A lone tryptophan sits among the tyrosines, leucines and charged side chains of a largely helical site on a TIGR02444 family protein from Saccharophagus degradans. This site was the target of a nanobody (VHH), varied by one or two substitutions at a time, with each variant compared against the baseline, the best design so far. All structures and binding outcomes were computed, not measured.

The target sequence, possibly one domain of the protein, was: MSEVAGSGLWQKSLWESVLDSYSKPTVEQLSLAWQDQYGANVTLMLWCVWLQRENICLSKDVLQDVVATIKEVEDATLWPLRRARAALYDLSVITRVQQQLVKKQVLAAELSIEKILVHKLQDVTQKYIEVMRDVEAPLQLEDYLQSLAMPNAAMCAQEYLALAE

The starting nanobody, numbered sequentially and not by an antibody scheme, was: EVQLLESGGGLVQPGGSLRLSCAASGRTSKIPGMAWFRQAPGKERELVSEIRRSGSTNYADSVKGRFTISRDNSKNTLYLQMNSLKPEDTAVYYCNAQFFSNFGDTEYWGQGTLVTVSS

Predicted starting complex, target first:
Amino acid sequence: MSEVAGSGLWQKSLWESVLDSYSKPTVEQLSLAWQDQYGANVTLMLWCVWLQRENICLSKDVLQDVVATIKEVEDATLWPLRRARAALYDLSVITRVQQQLVKKQVLAAELSIEKILVHKLQDVTQKYIEVMRDVEAPLQLEDYLQSLAMPNAAMCAQEYLALAE
Amino acid sequence: EVQLLESGGGLVQPGGSLRLSCAASGRTSKIPGMAWFRQAPGKERELVSEIRRSGSTNYADSVKGRFTISRDNSKNTLYLQMNSLKPEDTAVYYCNAQFFSNFGDTEYWGQGTLVTVSS
């Protein structure tokens, strides 16, 4: 179901926006590098991109609560599932055909969880949807990357936003 | 972007040897498995050999004992040593890499290198 039709505040659903941005090879590669090196959550980064495109600002307290909630779900579900799907490439007892069959099902579970997280992010956004006209450009992505202790977080945020357009 | 570039193809007589290389370039985070495929004229592309991240290898029955797949991780390069070549090995050989990704695996193919085994 599309949540975009109920809000009237954005052109694309967050899910469509995430997939569109992530389909760009440079965005995918940088996302995965930061996930591996700093524990960055890709969906959260792309949500921040979407917020900036839509000129939506959320308070630092809301951002911090969302980050904590997403991390809890990711650690309990997505990381175990991703580990299992990645392991299928290394198991010698599994043929290439068997590998494809099983990883398709594991990926479907991962995508279902990602959609749940996207719905939660859109719900939070809709609850606090006030466009700030007289405030500096939103810095949600930079703030998130700083919370991960990423070096040069401001420059990294600008690069990611430009790549993800 | 990841790019795969094959080299080492050419014309060789039956019984000869060739060594194919596939250099991976671009920003890469993980490459869980790499493989060689081949496509003869008028036929479907078929798996020749694969090497998994663990180093485990698999070979098509038609090439077992004659072909050896290997990988040099320091150079991001995949190799296929082809010995005792036969006319039926004539094909375009393609390098394949699969990347683990969050919303699905990403698969890359090289442009291919022609191997012709003919007297």

As a result of Phe103→Val in CDR3, much of the predicted affinity was lost. The phenylalanine had lain against the target's Trp15, Val18, Leu19, Tyr22, Leu111 and Glu114, a mostly hydrophobic pocket. The variant could not be placed reliably on the target, but valine was probably too short to fill this space.

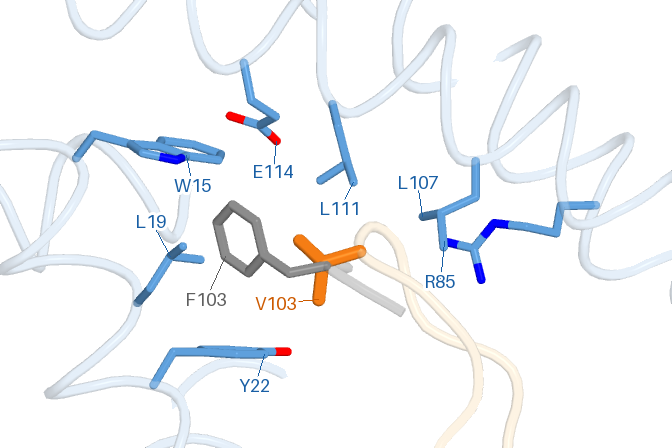
Phe103→Val laid onto the earlier pose near the target's Trp15, Tyr22 and Leu111, with the old side chain gray, the new one orange and target residues blue. Each close-up shows one of several predicted models, with close polar atoms joined by dashes; the text follows the consensus of the predictions, so the two can differ.

Carrying Ser56→Asn in CDR2 and Phe103→Ile, the binder was predicted to bind far worse than the baseline, and no dependable pose emerged. Ser56 had only grazed the target's Ser92, so suspicion fell on the lost ring. Isoleucine is hydrophobic, but lacks phenylalanine's reach and flat face.

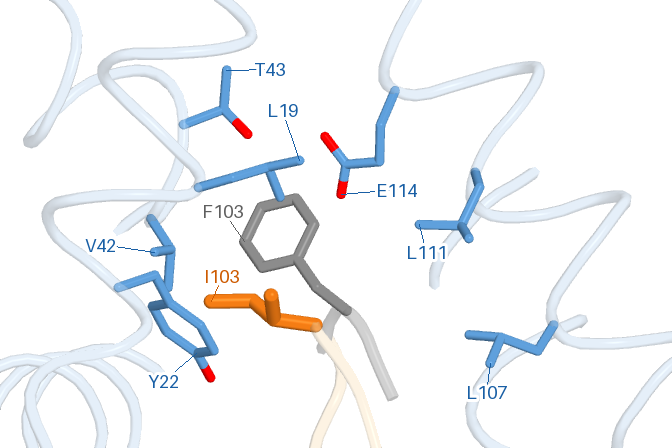
Phe103→Ile laid onto the earlier pose near the target's Leu19, Tyr22 and Leu111.

Here Arg52→Tyr in CDR2 and Asp105→Lys in CDR3 lowered predicted binding sharply, leaving the pose uncertain. Arg52 had hydrogen-bonded to the backbone of the target's Leu91 and Ile94, while Asp105 had formed salt bridges with its Arg85 and Lys103 and a hydrogen bond with its Tyr89. Lysine would presumably be repelled by those positive neighbours, although either substitution could have been responsible.

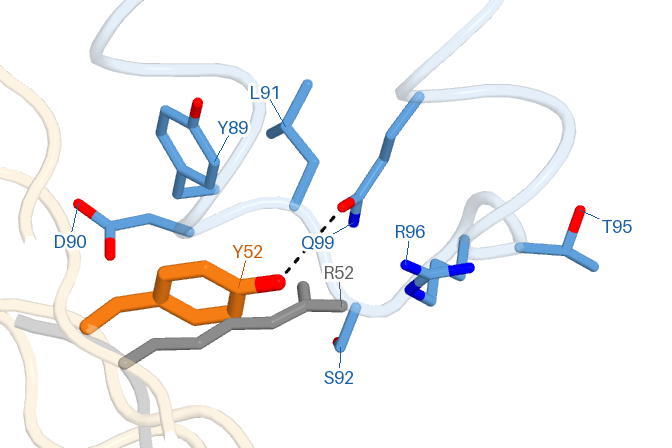
Arg52→Tyr beside the target's Tyr89, Asp90, Leu91 and Ser92.

With Pro32→Arg in CDR1, predicted affinity was gained, and this variant became the baseline. Both side chains packed against the target's Tyr89. The new contacts arose elsewhere, with the binder's framework Leu47 meeting the target's Arg96 and the binder's Gln98 hydrogen-bonding to the target's Gln99. Replacing a rigid proline may have let the nanobody settle more closely.

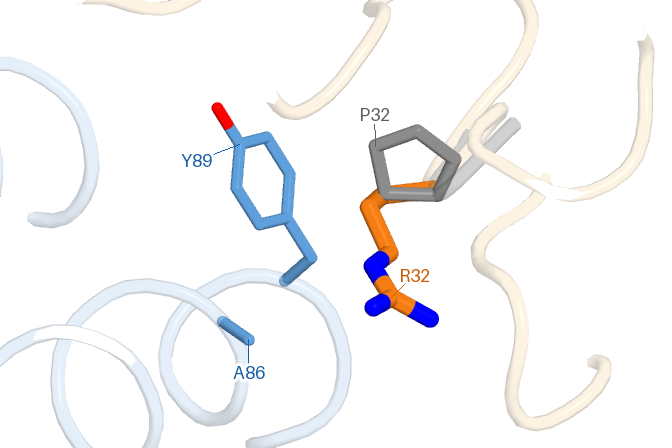
Pro32→Arg beside the target's Ala86 and Tyr89.

Carrying Asp105→Ser, the binder bound far worse in the prediction. Serine only brushed the target's Arg85, Tyr89 and Lys103, giving up both salt bridges and the hydrogen bond. As this substitution came alone, it suggested that the basic patch needed a negative partner, and that a small polar group was not enough.

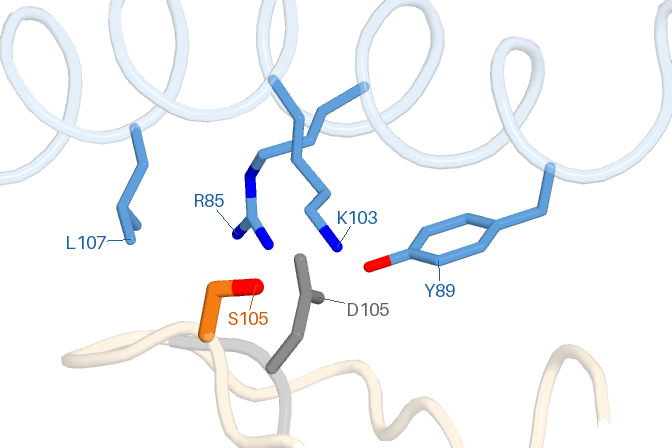
Asp105→Ser among the target's Arg85, Tyr89, Lys103 and Leu107.

Together, Asn102→Trp and Gly104→Ser in CDR3 greatly lowered computed binding. Tryptophan traded asparagine's hydrogen bond to the target's Gln35 for packing on its Gln35, Arg82 and Glu114 and hydrogen bonds to its Arg85 and Glu114; serine made only glancing contacts. However, the binder's Phe103 drew away from the target's Trp15 and Leu111, and its Ser101 lost a hydrogen bond to the target's Tyr22. The new contacts seemed to come at the expense of the loop's fit.

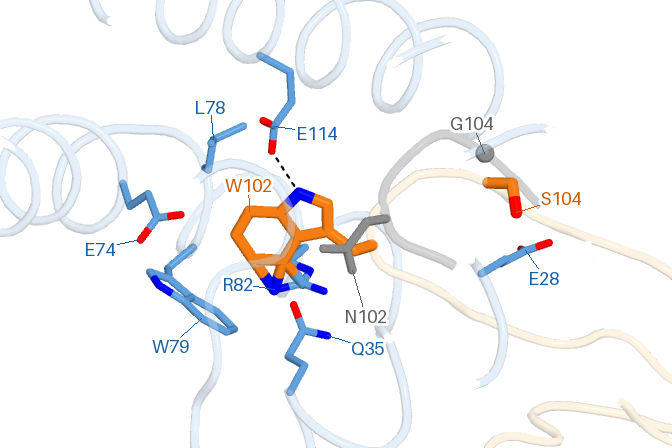
Asn102→Trp and Gly104→Ser near the target's Glu28, Gln35, Arg82 and Glu114.

As a result of Arg52→Tyr and Asn102→Asp, predicted affinity fell steeply. Aspartate kept the hydrogen bond to the target's Gln35 and added a salt bridge with its Arg82. Tyrosine, though, merely rested on the target's Ser92, without arginine's two backbone hydrogen bonds, and the binder's Leu47 left the target's Arg96. Those losses offered a plausible cause, but neither substitution was tested alone.

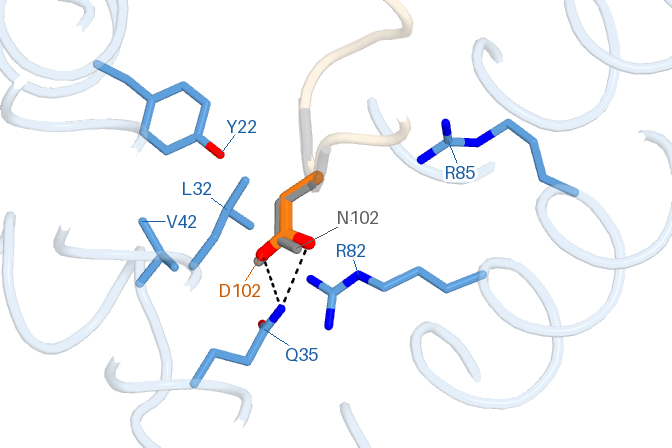
Asn102→Asp near the target's Gln35, Arg82 and Arg85.

Carrying Lys30→His in CDR1 and Phe99→Tyr in CDR3, the binder was predicted to bind better, and both substitutions were retained. Histidine replaced lysine's salt bridge to the target's Asp36 with a hydrogen bond and packing, while staying against its Leu32. Tyrosine touched that leucine as phenylalanine had. A ring may have suited position 30, but the gain could not be divided between the two.

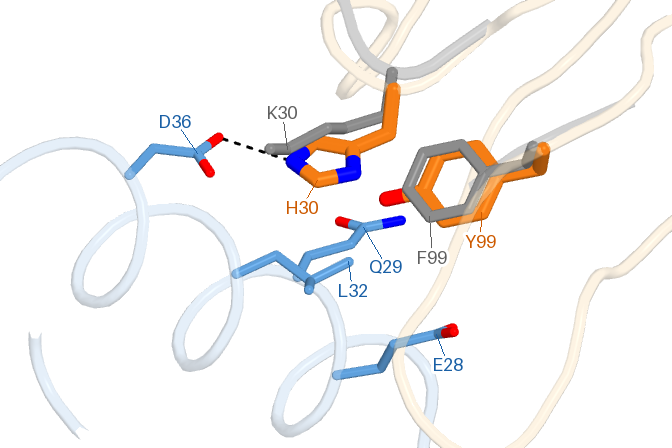
Lys30→His and Phe99→Tyr near the target's Leu32 and Asp36.

Here Ser54→His in CDR2 and Phe103→Val lowered predicted binding severely. Histidine kept serine's packing on the target's Asp90 and hydrogen-bonded to its backbone. Of the pocket residues that phenylalanine had contacted, valine reached only the target's Tyr22. Since valine alone had already been costly, the emptied pocket was the likely explanation.

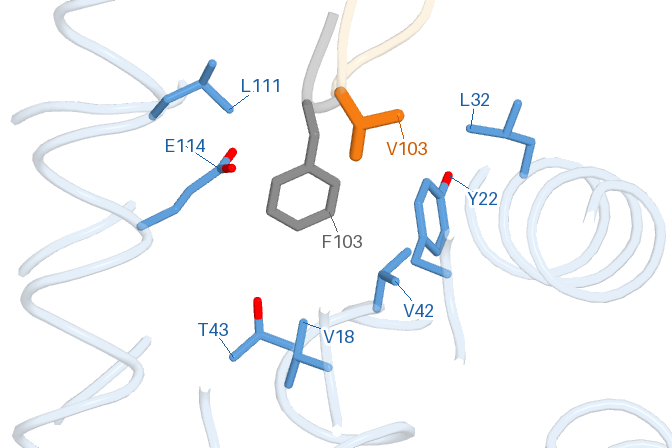
Phe103→Val near the target's Val18, Tyr22, Leu111 and Glu114.

As a result of His30→Tyr and Gly104→Arg, predicted affinity was gained, and the pair entered the baseline. Tyrosine preserved histidine's contacts and added hydrogen bonds to the backbone of the target's Leu32 and Ala33. Where glycine had offered almost nothing, arginine lay against the target's Tyr22, hydrogen-bonded to its backbone and formed a salt bridge with Glu28 nearby. Together these apparently outweighed the loss of the salt bridge between the binder's Asp105 and the target's Lys103.

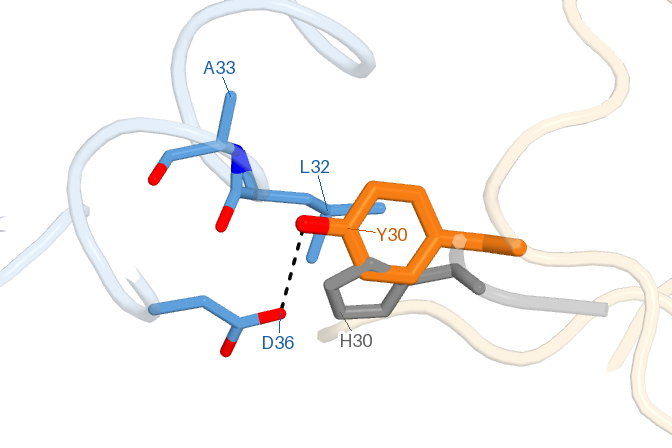
His30→Tyr beside the target's Leu32, Ala33 and Asp36.

Carrying Tyr99→Ser and Phe100→Met in CDR3, the binder was expected to bind much like the baseline, which therefore stayed. Tyr99 had by then been scarcely in contact, and serine was similarly detached. Methionine covered the same target residues as phenylalanine, namely Arg82, Arg85, Ala86 and Tyr89, suggesting that a long nonpolar chain could stand in for the ring.

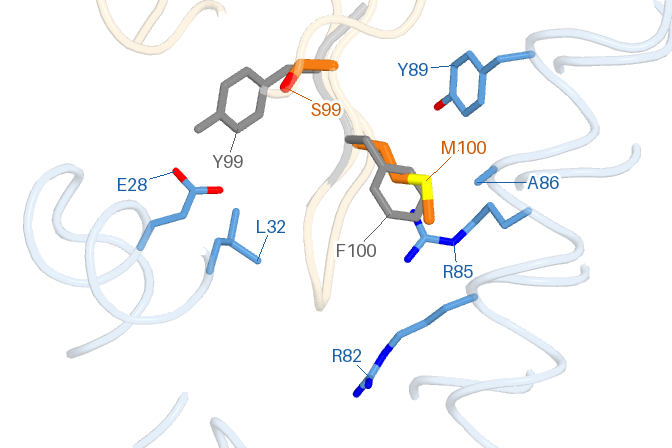
Tyr99→Ser and Phe100→Met near the target's Leu32, Arg82, Arg85, Ala86 and Tyr89.

Here Phe100→Asp lowered computed binding by a wide margin. Aspartate formed a salt bridge with the target's Arg85 and a hydrogen bond with its Tyr89, but no longer covered its Arg82 or Ala86, and the binder's Tyr30 lost both hydrogen bonds to the target backbone. Despite its arginines, this surface appeared to favor nonpolar cover over a complementary charge.

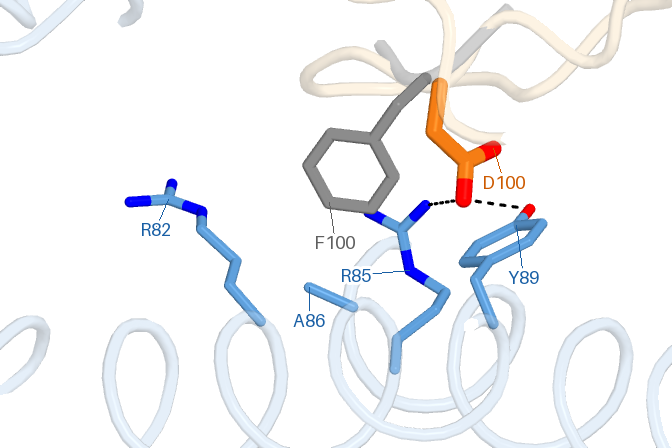
Phe100→Asp among the target's Arg82, Arg85, Ala86 and Tyr89.

With Tyr30→Phe and Asp105→Arg, a large part of the predicted affinity was lost, and no trustworthy pose was found. Phenylalanine lacked the hydroxyl available for hydrogen bonds to the target's Leu32, Ala33 and Asp36. Arginine reversed the charge facing its Arg85, which probably mattered given the earlier result with serine at position 105.

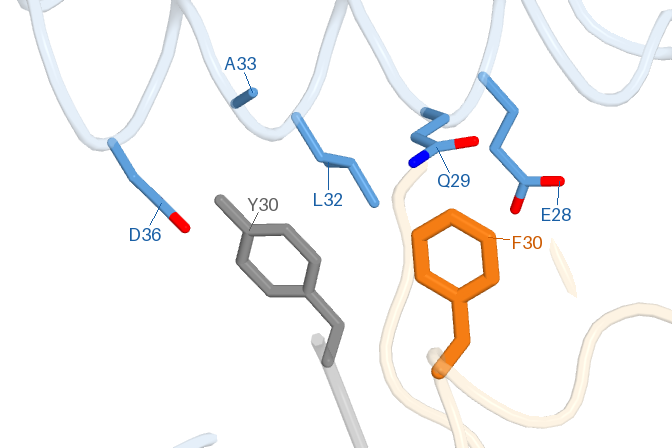
Tyr30→Phe near the target's Leu32, Ala33 and Asp36.

Carrying Tyr30→Arg and Arg104→Lys, the binder matched the baseline in predicted binding and was not adopted. Arg30 exchanged tyrosine's hydrogen bonds for a salt bridge with the target's Asp36, still touching its Leu32. Lys104 kept the packing on the target's Tyr22 but lost the backbone hydrogen bond and the salt bridge to its Glu28. Those bonds were apparently dispensable, or were offset by other contacts.

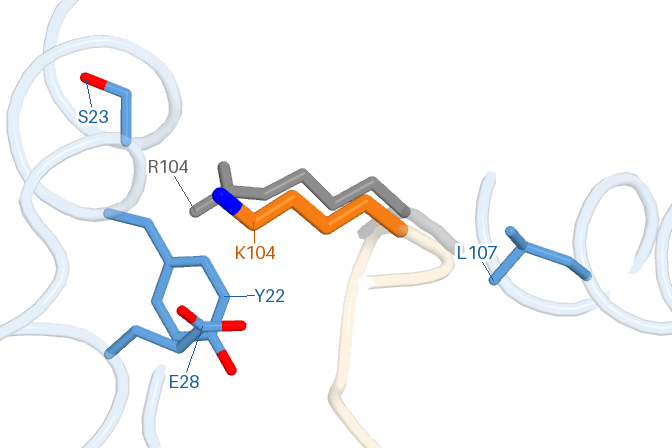
Arg104→Lys near the target's Tyr22, Ser23 and Glu28.

Here Asn96→Phe and Ser101→Pro in CDR3 lowered predicted binding heavily, and the complex could not be modelled with confidence. The binder's Asn96 had hydrogen-bonded to the target's Arg96, and Ser101 to the target's Tyr22, Glu28 and, through its own backbone, Arg85. Neither new side chain could make such bonds, and proline may also have distorted the loop.

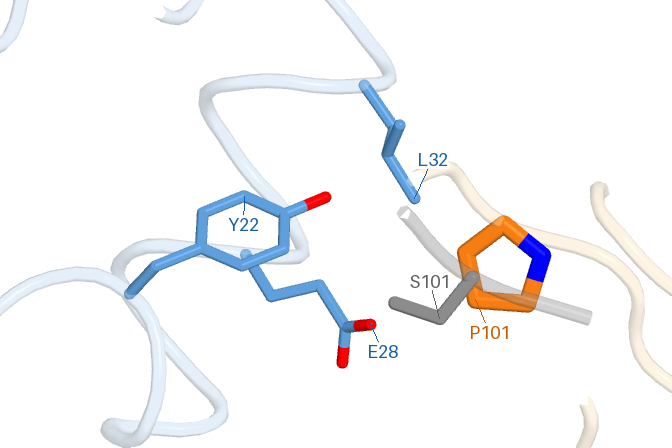
Ser101→Pro near the target's Tyr22, Glu28 and Leu32.

As a result of Phe100→Leu and Phe103→His, predicted affinity dropped substantially. Leucine kept most of the packing at position 100, missing only the target's Arg82. Histidine packed on and hydrogen-bonded to the target's Tyr22, but lost its Trp15, Val18, Leu111 and Glu114. A smaller, polar ring seemed a poor match for the pocket, though leucine may have contributed.

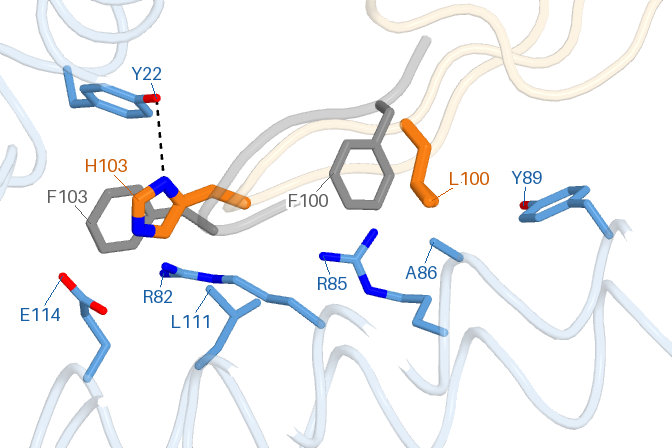
Phe100→Leu and Phe103→His near the target's Tyr22, Arg85, Tyr89 and Leu111.

Carrying Phe100→Ser, the binder was predicted to bind worse than the baseline. Serine hydrogen-bonded to the target's Arg85 and touched its Tyr89, but left its Arg82 and Ala86 uncovered, and the binder's Tyr30 again lost its bonds to the target backbone. The penalty was milder than with aspartate, perhaps because a neutral group is less costly to bury.

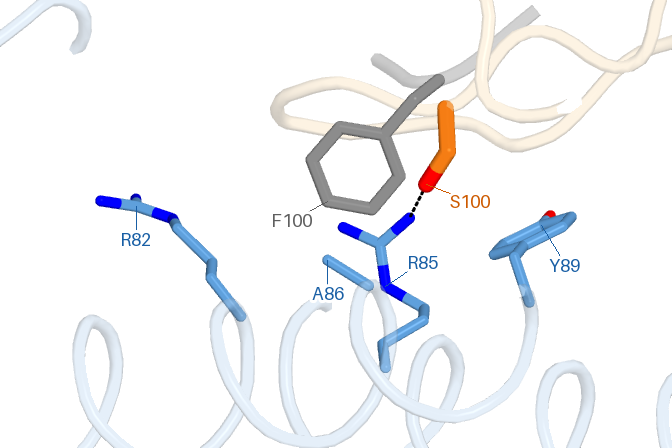
Phe100→Ser among the target's Arg82, Arg85, Ala86 and Tyr89.

Here Ser54→Gly and Phe100→Tyr kept predicted binding steady, leaving the baseline unchanged. Glycine gave up packing on the target's Asp90 but retained the hydrogen bond to it, which needed only the binder's backbone. Tyrosine packed on the target's Arg85 and Ala86, though not its Arg82 or Tyr89, and that bulk was apparently enough.

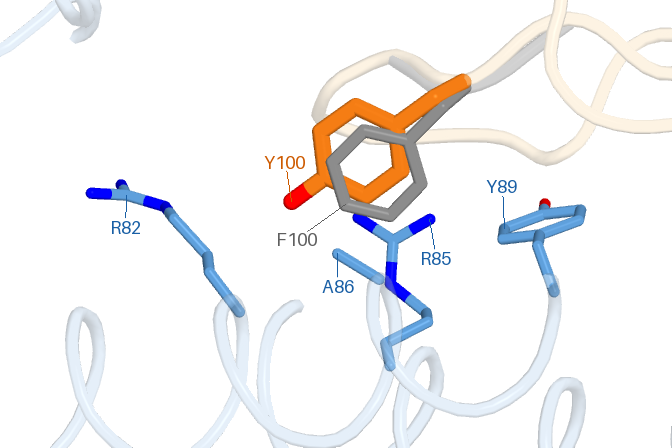
Phe100→Tyr among the target's Arg82, Arg85, Ala86 and Tyr89.

The best design overall combined Lys30→Tyr, Pro32→Arg, Phe99→Tyr and Gly104→Arg. It was predicted to bind far better than the starting nanobody, with a confidently modelled interface.

Its sequence was: EVQLLESGGGLVQPGGSLRLSCAASGRTSYIRGMAWFRQAPGKERELVSEIRRSGSTNYADSVKGRFTISRDNSKNTLYLQMNSLKPEDTAVYYCNAQYFSNFRDTEYWGQGTLVTVSS

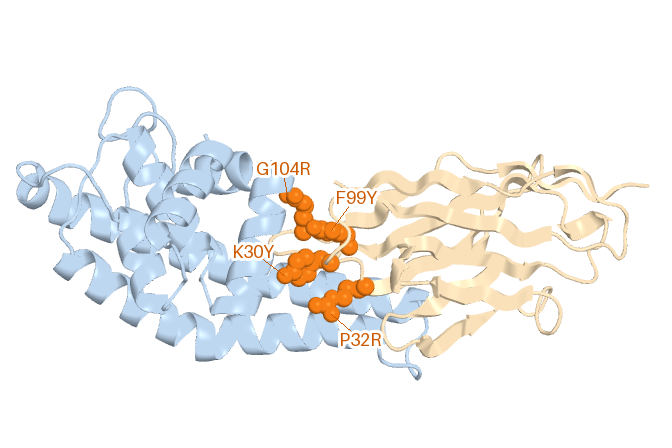
The final complex, with the target pale blue, the binder pale orange and the side chains that differ from the start as orange spheres.

The predictions favored a binder anchored through CDR3, with phenylalanine at position 103 in the pocket around the target's Trp15, Tyr22 and Leu111, aspartate at 105 facing its Arg85, and a large uncharged side chain at 100 (phenylalanine, methionine or tyrosine) over its Arg85 and Ala86. They also favored arginine over proline at 32 and, on the evidence of paired substitutions, tyrosine or arginine at 30 beside the target's Asp36 and a long basic side chain at 104 against its Tyr22. Arg52, Asn96, Ser101 and Asn102 of the binder supplied hydrogen bonds that seemed worth keeping, although none was tested alone, whereas positions 54 and 99 tolerated small residues. The predictions disfavored smaller or polar side chains at 103, small polar or acidic ones at 100, removal or reversal of the charge at 105, and new contacts made at the expense of existing hydrophobic packing.